# Editing a minibinder against a DUF4489 protein

The target was the DUF4489 domain-containing protein from *Alkalibaculum sporogenes*.

Target sequence: MKGGKNLISVPKTNNYSNKSYKFALKCGENSRVIIPAGPVGTTVTAAALTINLSNYVNPCIKLDYITQIIGLGFAGTLNFQIFRTCNNQGPIPISPEFTYEVTVPQLITSDFSFFTCDCDLCLNDCCTYIVVITIGGGGFVGNVGAFSSKLIATIVDSPKPQCQ

Starting binder: GEVEKFEKIKKKLRKFLEIYVKSDNITKKEFREFARSLGVKNEEDLRLLHDSFEYFKFSGKVTESDIEVIAKHLKKN

The predicted pose of the binder on its target:
């Protein structure tokens, strides 16, 4: 029997296959909402995007939101936050609050955007990401809306399962 | 005076808003010409005026108070 120097370089090709990443881009539809006048804590949903997480092995999801804020004599505080809701769970906040504040009533047209990442997911459900606007503290005068809102998910799916 | 300027701006706003809401084919050039007739000289005020009209078109509702907010802003330049 010959002691082989046939040390297999072929098993090292497993390293290449284990490093293959998949990318997906999911775009929400444009949406528009007028923020109803109300007390502090009043909410409205500005955007939504549904992702079937069972399609992915180990996803890390970057969520980007952009909108155009149009204010008519507006002053107030608007807190934006991204939540995830799945079949039997949620909504769960997955971002910090992002604040838009105007202290003097005025006409406004402003682009407003932010992003967050939702990673280390151990979910195999169909999940919906929503952007919720909450009326914050201080006065609220005038009229305001979020026009041309879009929520976009960039999904990086690594080949190694992390969930047990 | 200032009262007459304010009322003139409001009259122009009401008139053009009726046209804007009823028509889907107002060009960017036509809107810019209207804005200049109100004394709008910079792109920021043009954007504010246009976006205000888009707000009204979406809400389906415009009040005299809304017209006054815009007119007051434009009067100040």

All structures, and the effect of every edit, came from computational predictions rather than measurements.

## Step 1: Position 55

The first edit put phenylalanine in place of Tyr55, which lay on the binder's third helix against target Ile34, Ile70, Leu72, Asn143, Val144 and Phe147. Relative to the starting design, the predicted interaction was neither appreciably stronger nor weaker. Phenylalanine touched the same residues, suggesting that this largely nonpolar patch had little need for the hydroxyl. The start remained the running best.

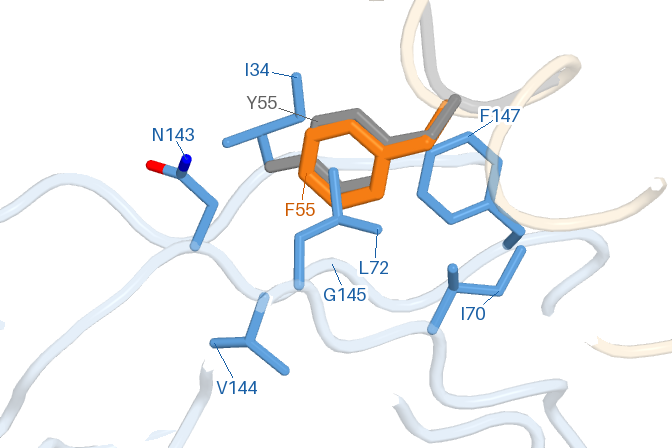
Phenylalanine (orange) in place of Tyr55 (gray), with target residues including Ile34, Ile70, Leu72 and Phe147 in blue. Each close-up shows one of several predicted models, with close polar atoms joined by dashes; the description keeps to bonds found in a majority of the models.

## Step 2: Positions 23 and 55

Phenylalanine in place of Tyr55 was paired with aspartate in place of Ser23, a loop residue with no lasting target contact. We would expect this variant to bind on par with the running best. Asp23 found no steady partner either, and the ring at 55 kept its neighbors. Neither edit was adopted.

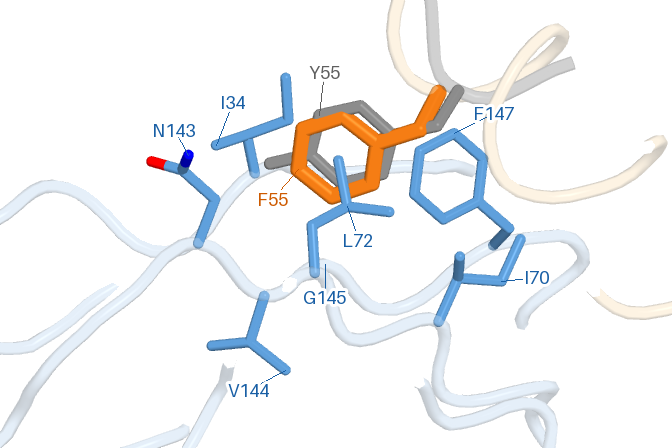
Phenylalanine in place of Tyr55, shown with target Ile34, Ile70, Leu72 and Phe147.

## Step 3: Positions 48 and 69

Phenylalanine went in place of Leu48 on helix 3, and glutamine in place of Val69 on helix 4. Both old residues touched target Leu107, and the leucine also reached Ile108 and Thr109. Predicted affinity was far lower than the running best's, and the pair was dropped. The binder could not be placed reliably, so its contacts were unknown. A bulky ring, a polar amide beside a hydrophobic surface, or both may have spoiled the fit.

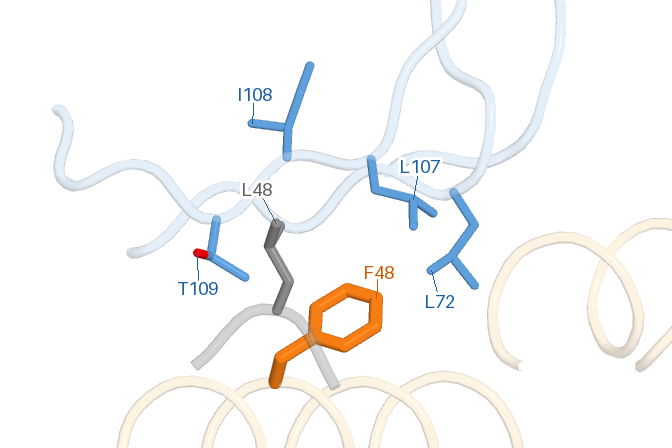
Phenylalanine in place of Leu48, with target Leu107, Ile108 and Thr109.

## Step 4: Position 6

This step put leucine in place of Phe6, a helix 1 residue without consistent target contacts. The variant was modelled to bind much like the running best, which stayed unchanged. Leu6 also remained off the interface, probably explaining the indifference.

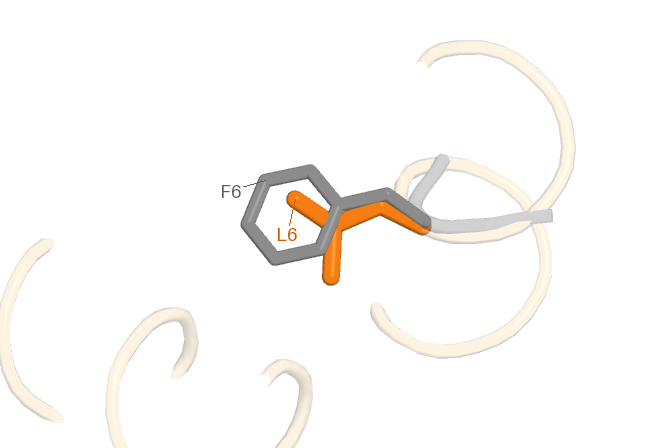
Leucine in place of Phe6, with no target residue near enough to draw.

## Step 5: Positions 17, 51 and 55

The edits were alanine in place of Leu17, lysine in place of Asp51 and phenylalanine in place of Tyr55. Leu17, on helix 1, had no steady target partner, while Asp51, on helix 3, hydrogen-bonded to target Gln68 and Thr109 and rested against target Ile70 and Thr109. Carrying these edits, the binder was predicted to attach far more firmly, and it became the running best.

Lys51 kept the Gln68 bond and the contact with target Ile70 but let go of Thr109. Phe55 held the same patch, and Ala17 stayed off the interface. Binder Asp66 now met target Leu72, while binder Arg47 lost its hydrogen bond to Thr109 and its salt bridge to target Asp111. Since the edit at 55 had been neutral alone, lysine was a plausible contributor, perhaps suiting a surface bearing Asp111 better than another acid did. An indirect effect of Ala17 could not be excluded.

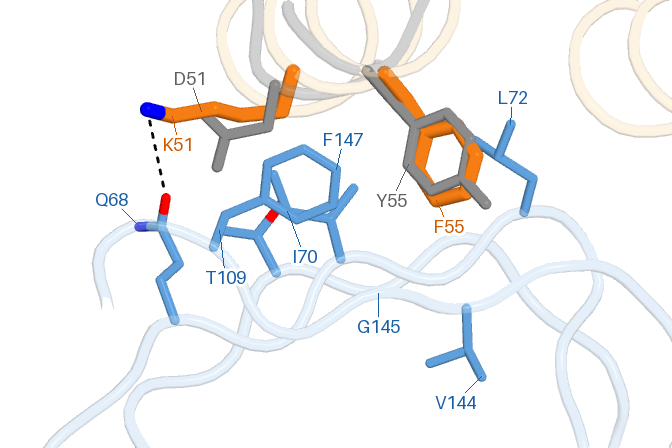
Phenylalanine in place of Tyr55 and lysine in place of Asp51, with target Gln68, Ile70, Thr109 and Phe147.

## Step 6: Position 56

Tyrosine went in place of Phe56, a helix 3 residue leaning on target Leu72. Relative to the running best, this made the computed interaction far weaker, and it was discarded. Tyr56 still touched Leu72, but binder Asp66 no longer did. The added hydroxyl may have crowded its neighbors or been buried without a partner.

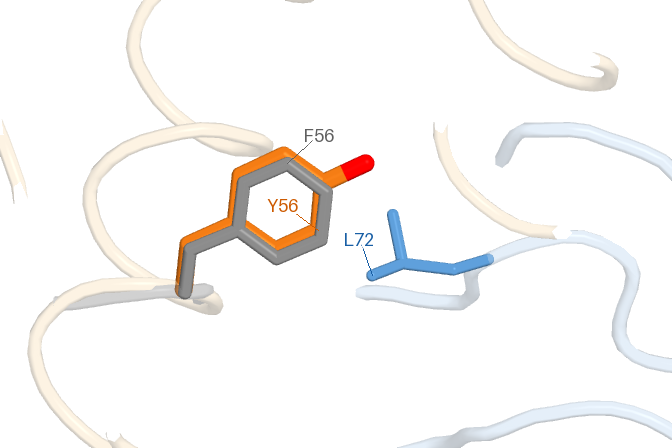
Tyrosine in place of Phe56, beside target Leu72.

## Step 7: Position 52

Next came alanine in place of Ser52, which only grazed target Leu72 and Leu107 from helix 3. We would expect stronger binding from this variant, which became the running best. Ala52 touched those leucines just as lightly. Binder Arg47 regained its bond to target Thr109 and Lys51 settled against that threonine, while binder Asp66 and Ile70 eased away from Leu72 and Leu107, respectively. Alanine favors helices and lacks a polar hydroxyl, and either property could have helped between two leucines.

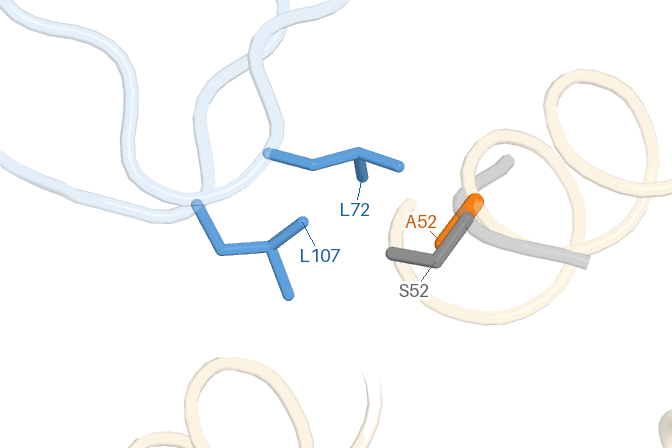
Alanine in place of Ser52, with target Leu72 and Leu107.

## Step 8: Position 55

Aspartate went in place of Phe55, whose ring covered the patch around target Ile34, Ile70, Leu72 and Phe147. Modelled affinity fell far below the running best's, and the edit was rejected. The binder took a different pose, in which Asp55 had no stable target contact. Burying a short, charged side chain on that nonpolar patch was probably too costly.

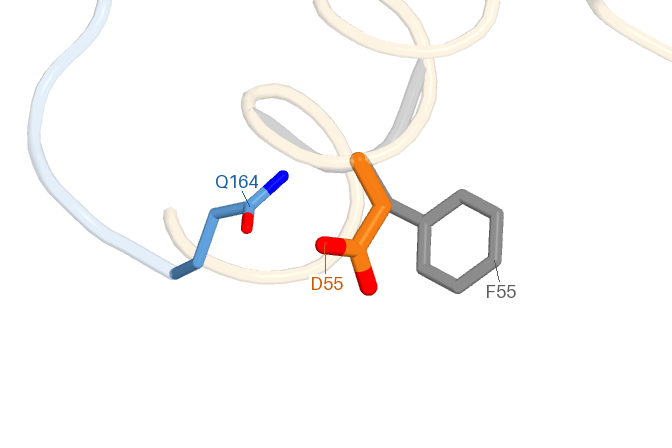
Aspartate in place of Phe55, with the old binder laid onto the new pose and target Gln164 drawn.

## Step 9: Positions 51, 52 and 55

This step put aspartate in place of Lys51, valine in place of Ala52 and tyrosine in place of Phe55. The lysine had contacted target Gln68, Ile70 and Thr109, the alanine had skimmed the two leucines, and the ring had filled its usual patch. The variant was predicted to bind far more loosely and was set aside.

Asp51 kept target Gln68 and Ile70 but not Thr109, Val52 pressed on Leu72, and Tyr55 added a hydrogen bond to the backbone of target Val144. Binder Arg47 lost its Thr109 bond, and Leu48 lost target Ile108. The returning acid or the branched valine, a poorer helix former, may have been responsible.

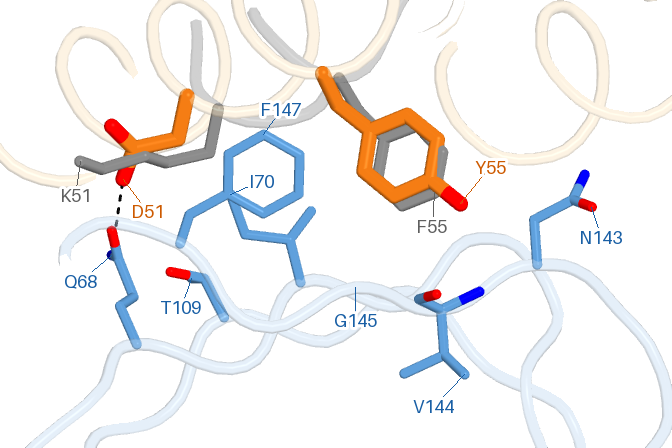
Tyrosine in place of Phe55 and aspartate in place of Lys51, with target Gln68, Ile70, Thr109 and Val144.

## Step 10: Positions 52 and 70

Phenylalanine went in place of Ala52, and leucine in place of the binder's Ile70 on helix 4. Both old residues brushed target Leu107, and the alanine also Leu72. So edited, the binder was expected to attach far less firmly, and the running best stood. Both new side chains lay against those leucines, and Phe52 reached target Ile70 too. However, binder Arg47 and Lys51 lost interactions with Thr109, and Leu48 with Ile108. Added bulk may have wedged that part of helix 3 away.

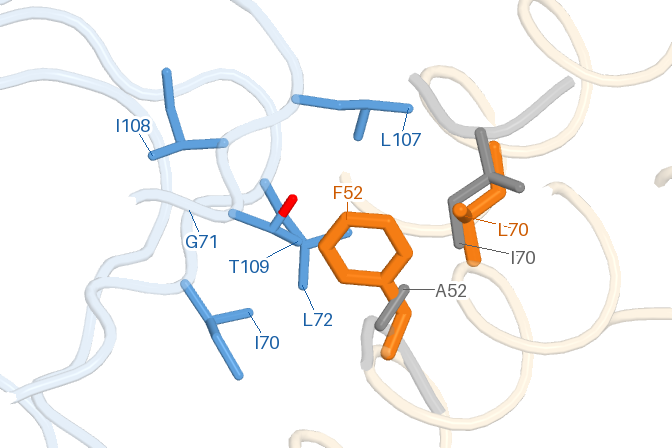
Phenylalanine in place of Ala52 and leucine in place of binder Ile70, with target Ile70, Leu72 and Leu107.

## Step 11: Position 58

Glutamine went in place of Phe58, which lay against target Arg32, Val33, Ile34 and Phe147 from helix 3. Relative to the running best, the predicted interaction weakened, so phenylalanine stayed. Gln58 retained only Arg32 and Phe147, and binder Arg47 lost its bond to target Thr109. A flexible amide probably covered this surface less well than a flat ring.

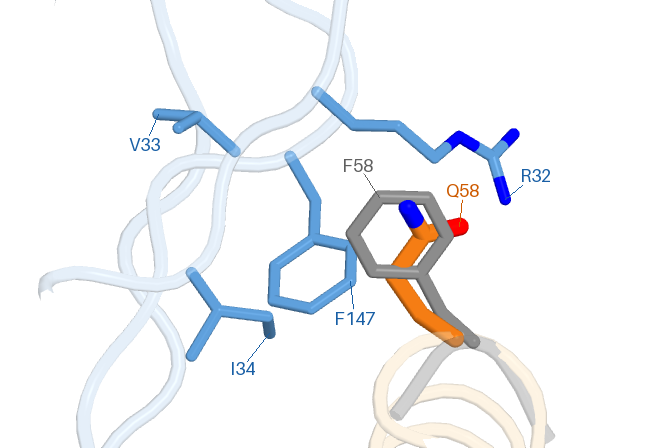
Glutamine in place of Phe58, with target Arg32, Val33, Ile34 and Phe147.

## Step 12: Position 58

At the same patch, histidine went in place of Phe58. We would expect weaker binding than the running best's, and the edit was not kept. His58 hydrogen-bonded to target Arg32 and touched Arg32, Ile34 and Phe147, but missed Val33. The new bond apparently did not compensate for a smaller, more polar ring.

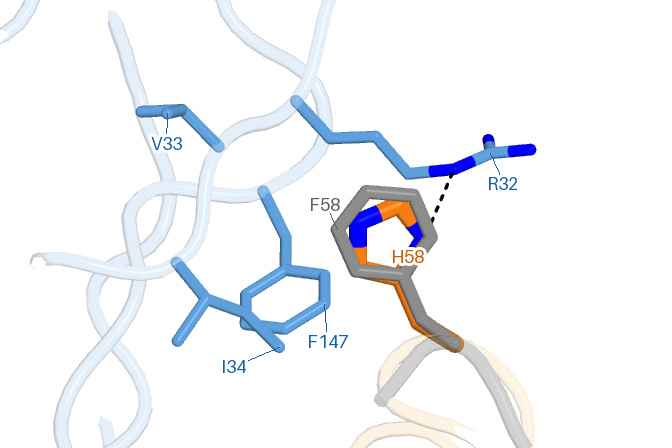
Histidine in place of Phe58, with target Arg32, Val33, Ile34 and Phe147.

## Step 13: Positions 59 and 69

Alanine went in place of both Ser59, which grazed target Ile34 from helix 3, and Val69, which rested on target Gly73 and Leu107. Predicted affinity was higher, making this the running best. Ala59 still only brushed Ile34, and Ala69 lightly touched target Leu72, Gly73 and Leu107. Binder Asp66 and Ile70 returned to Leu72 and Leu107, respectively, although Arg47 lost its Thr109 bond. A smaller residue at 69 may have let helix 4 settle closer, or Ala59 may have steadied helix 3; neither was tested alone.

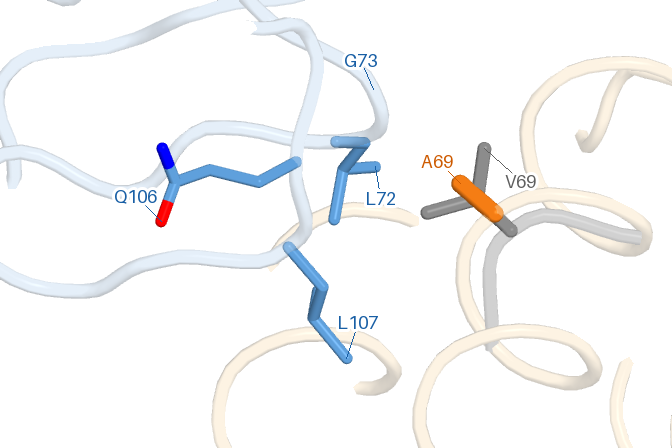
Alanine in place of Val69, with target Leu72, Gly73, Gln106 and Leu107.

## Step 14: Positions 58 and 73

The edits were valine in place of Phe58, on the patch around target Ile34, and tyrosine in place of His73, a helix 4 residue touching target Leu107. This binder was modelled to hold the target far more loosely and was dropped. Val58 lost Val33 but kept its other target neighbors, and Tyr73 still met Leu107. Losing the ring at 58 fitted the earlier pattern, but these modest contact changes did not explain the size of the decline.

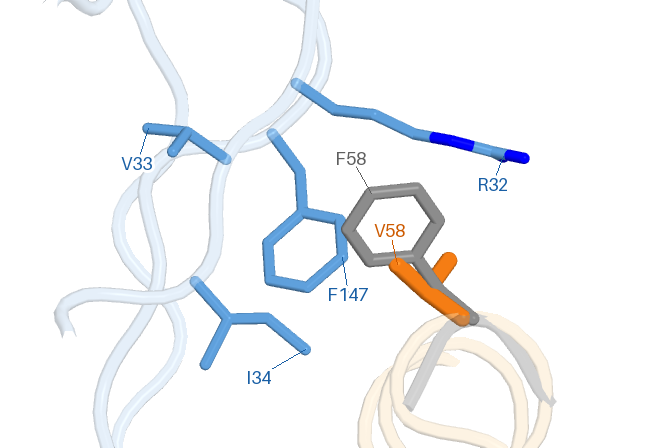
Valine in place of Phe58, with target Arg32, Val33, Ile34 and Phe147.

## Step 15: Positions 48, 59 and 66

This step put glutamine in place of Leu48, tyrosine in place of Ala59 and leucine in place of Asp66. Leu48 had touched target Leu107 through Thr109, and Ala59 had skimmed Ile34. Asp66, on helix 4, had contacted target Leu72 and hydrogen-bonded to Asn143. Carrying these edits, the binder was predicted to attach far less firmly, and none was kept. No trustworthy pose emerged, leaving lost hydrophobic contact, crowding at 59 and a missing hydrogen bond as unseparated possibilities.

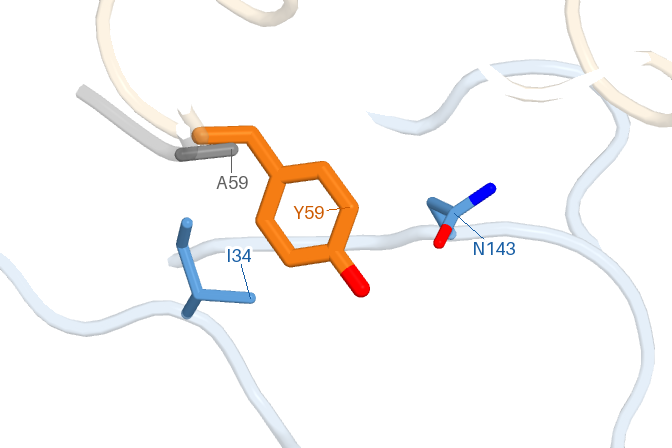
Tyrosine in place of Ala59, with target Ile34 and Asn143.

## Step 16: Positions 55 and 66

Isoleucine went in place of Phe55, on its broad nonpolar patch, and glycine in place of Asp66, the partner of target Leu72 and Asn143. Relative to the running best, the computed interaction was far weaker, and both edits were discarded.

Ile55 missed target Val144, while Gly66 lost the Asn143 bond and scarcely reached Leu72. Binder Leu48 lost packing against Ile108, and Lys51 against Gln68 and Thr109. Binder Ala52, Thr63 and Ala69 gained contacts with target Leu72, Asn143 and Gln106, respectively. Isoleucine may have fitted less well than a ring, and glycine may have loosened helix 4.

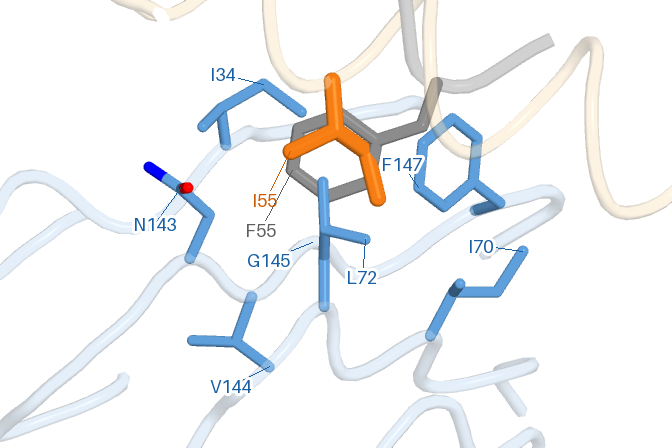
Isoleucine in place of Phe55, with target Ile34, Ile70, Leu72, Val144 and Phe147.

## The resulting design

The best design came from step 13. It carried alanine in place of Leu17, Ser52, Ser59 and Val69, lysine in place of Asp51 and phenylalanine in place of Tyr55. Its interface was confidently modelled, and its predicted binding was far stronger than the start's.

Final binder: GEVEKFEKIKKKLRKFAEIYVKSDNITKKEFREFARSLGVKNEEDLRLLHKAFEFFKFAGKVTESDIEAIAKHLKKN

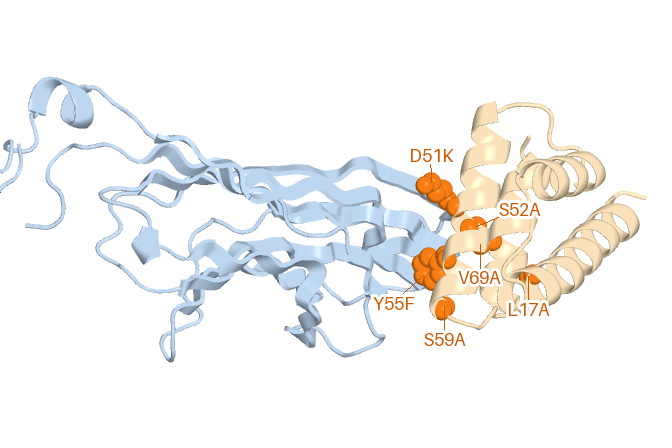
The whole final complex, with the target pale blue, the binder pale orange and side chains that differ from the start as orange spheres.

## What this target wants

The predictions favored a mostly hydrophobic face of helix 3 laid across the target's strands. It included leucine at 48 against target Leu107 through Thr109, an aromatic ring at 55 over Ile34, Ile70, Leu72 and Phe147 of the target, and phenylalanines at 56 and 58 against Leu72 and the Arg32 to Ile34 stretch, respectively. From helix 4, binder Ile70 and His73 covered target Leu107.

The favored design also had Lys51 bonding to target Gln68, Asp66 bonding to target Asn143, and small alanines at 52, 59 and 69, although of these only Ala52 was tested alone. The predictions argued against aspartate at 55, a hydroxyl on the ring at 56 and smaller polar residues at 58. Less directly, combined edits cautioned against replacing Leu48 or Asp66 and against adding bulk at 52 or 59.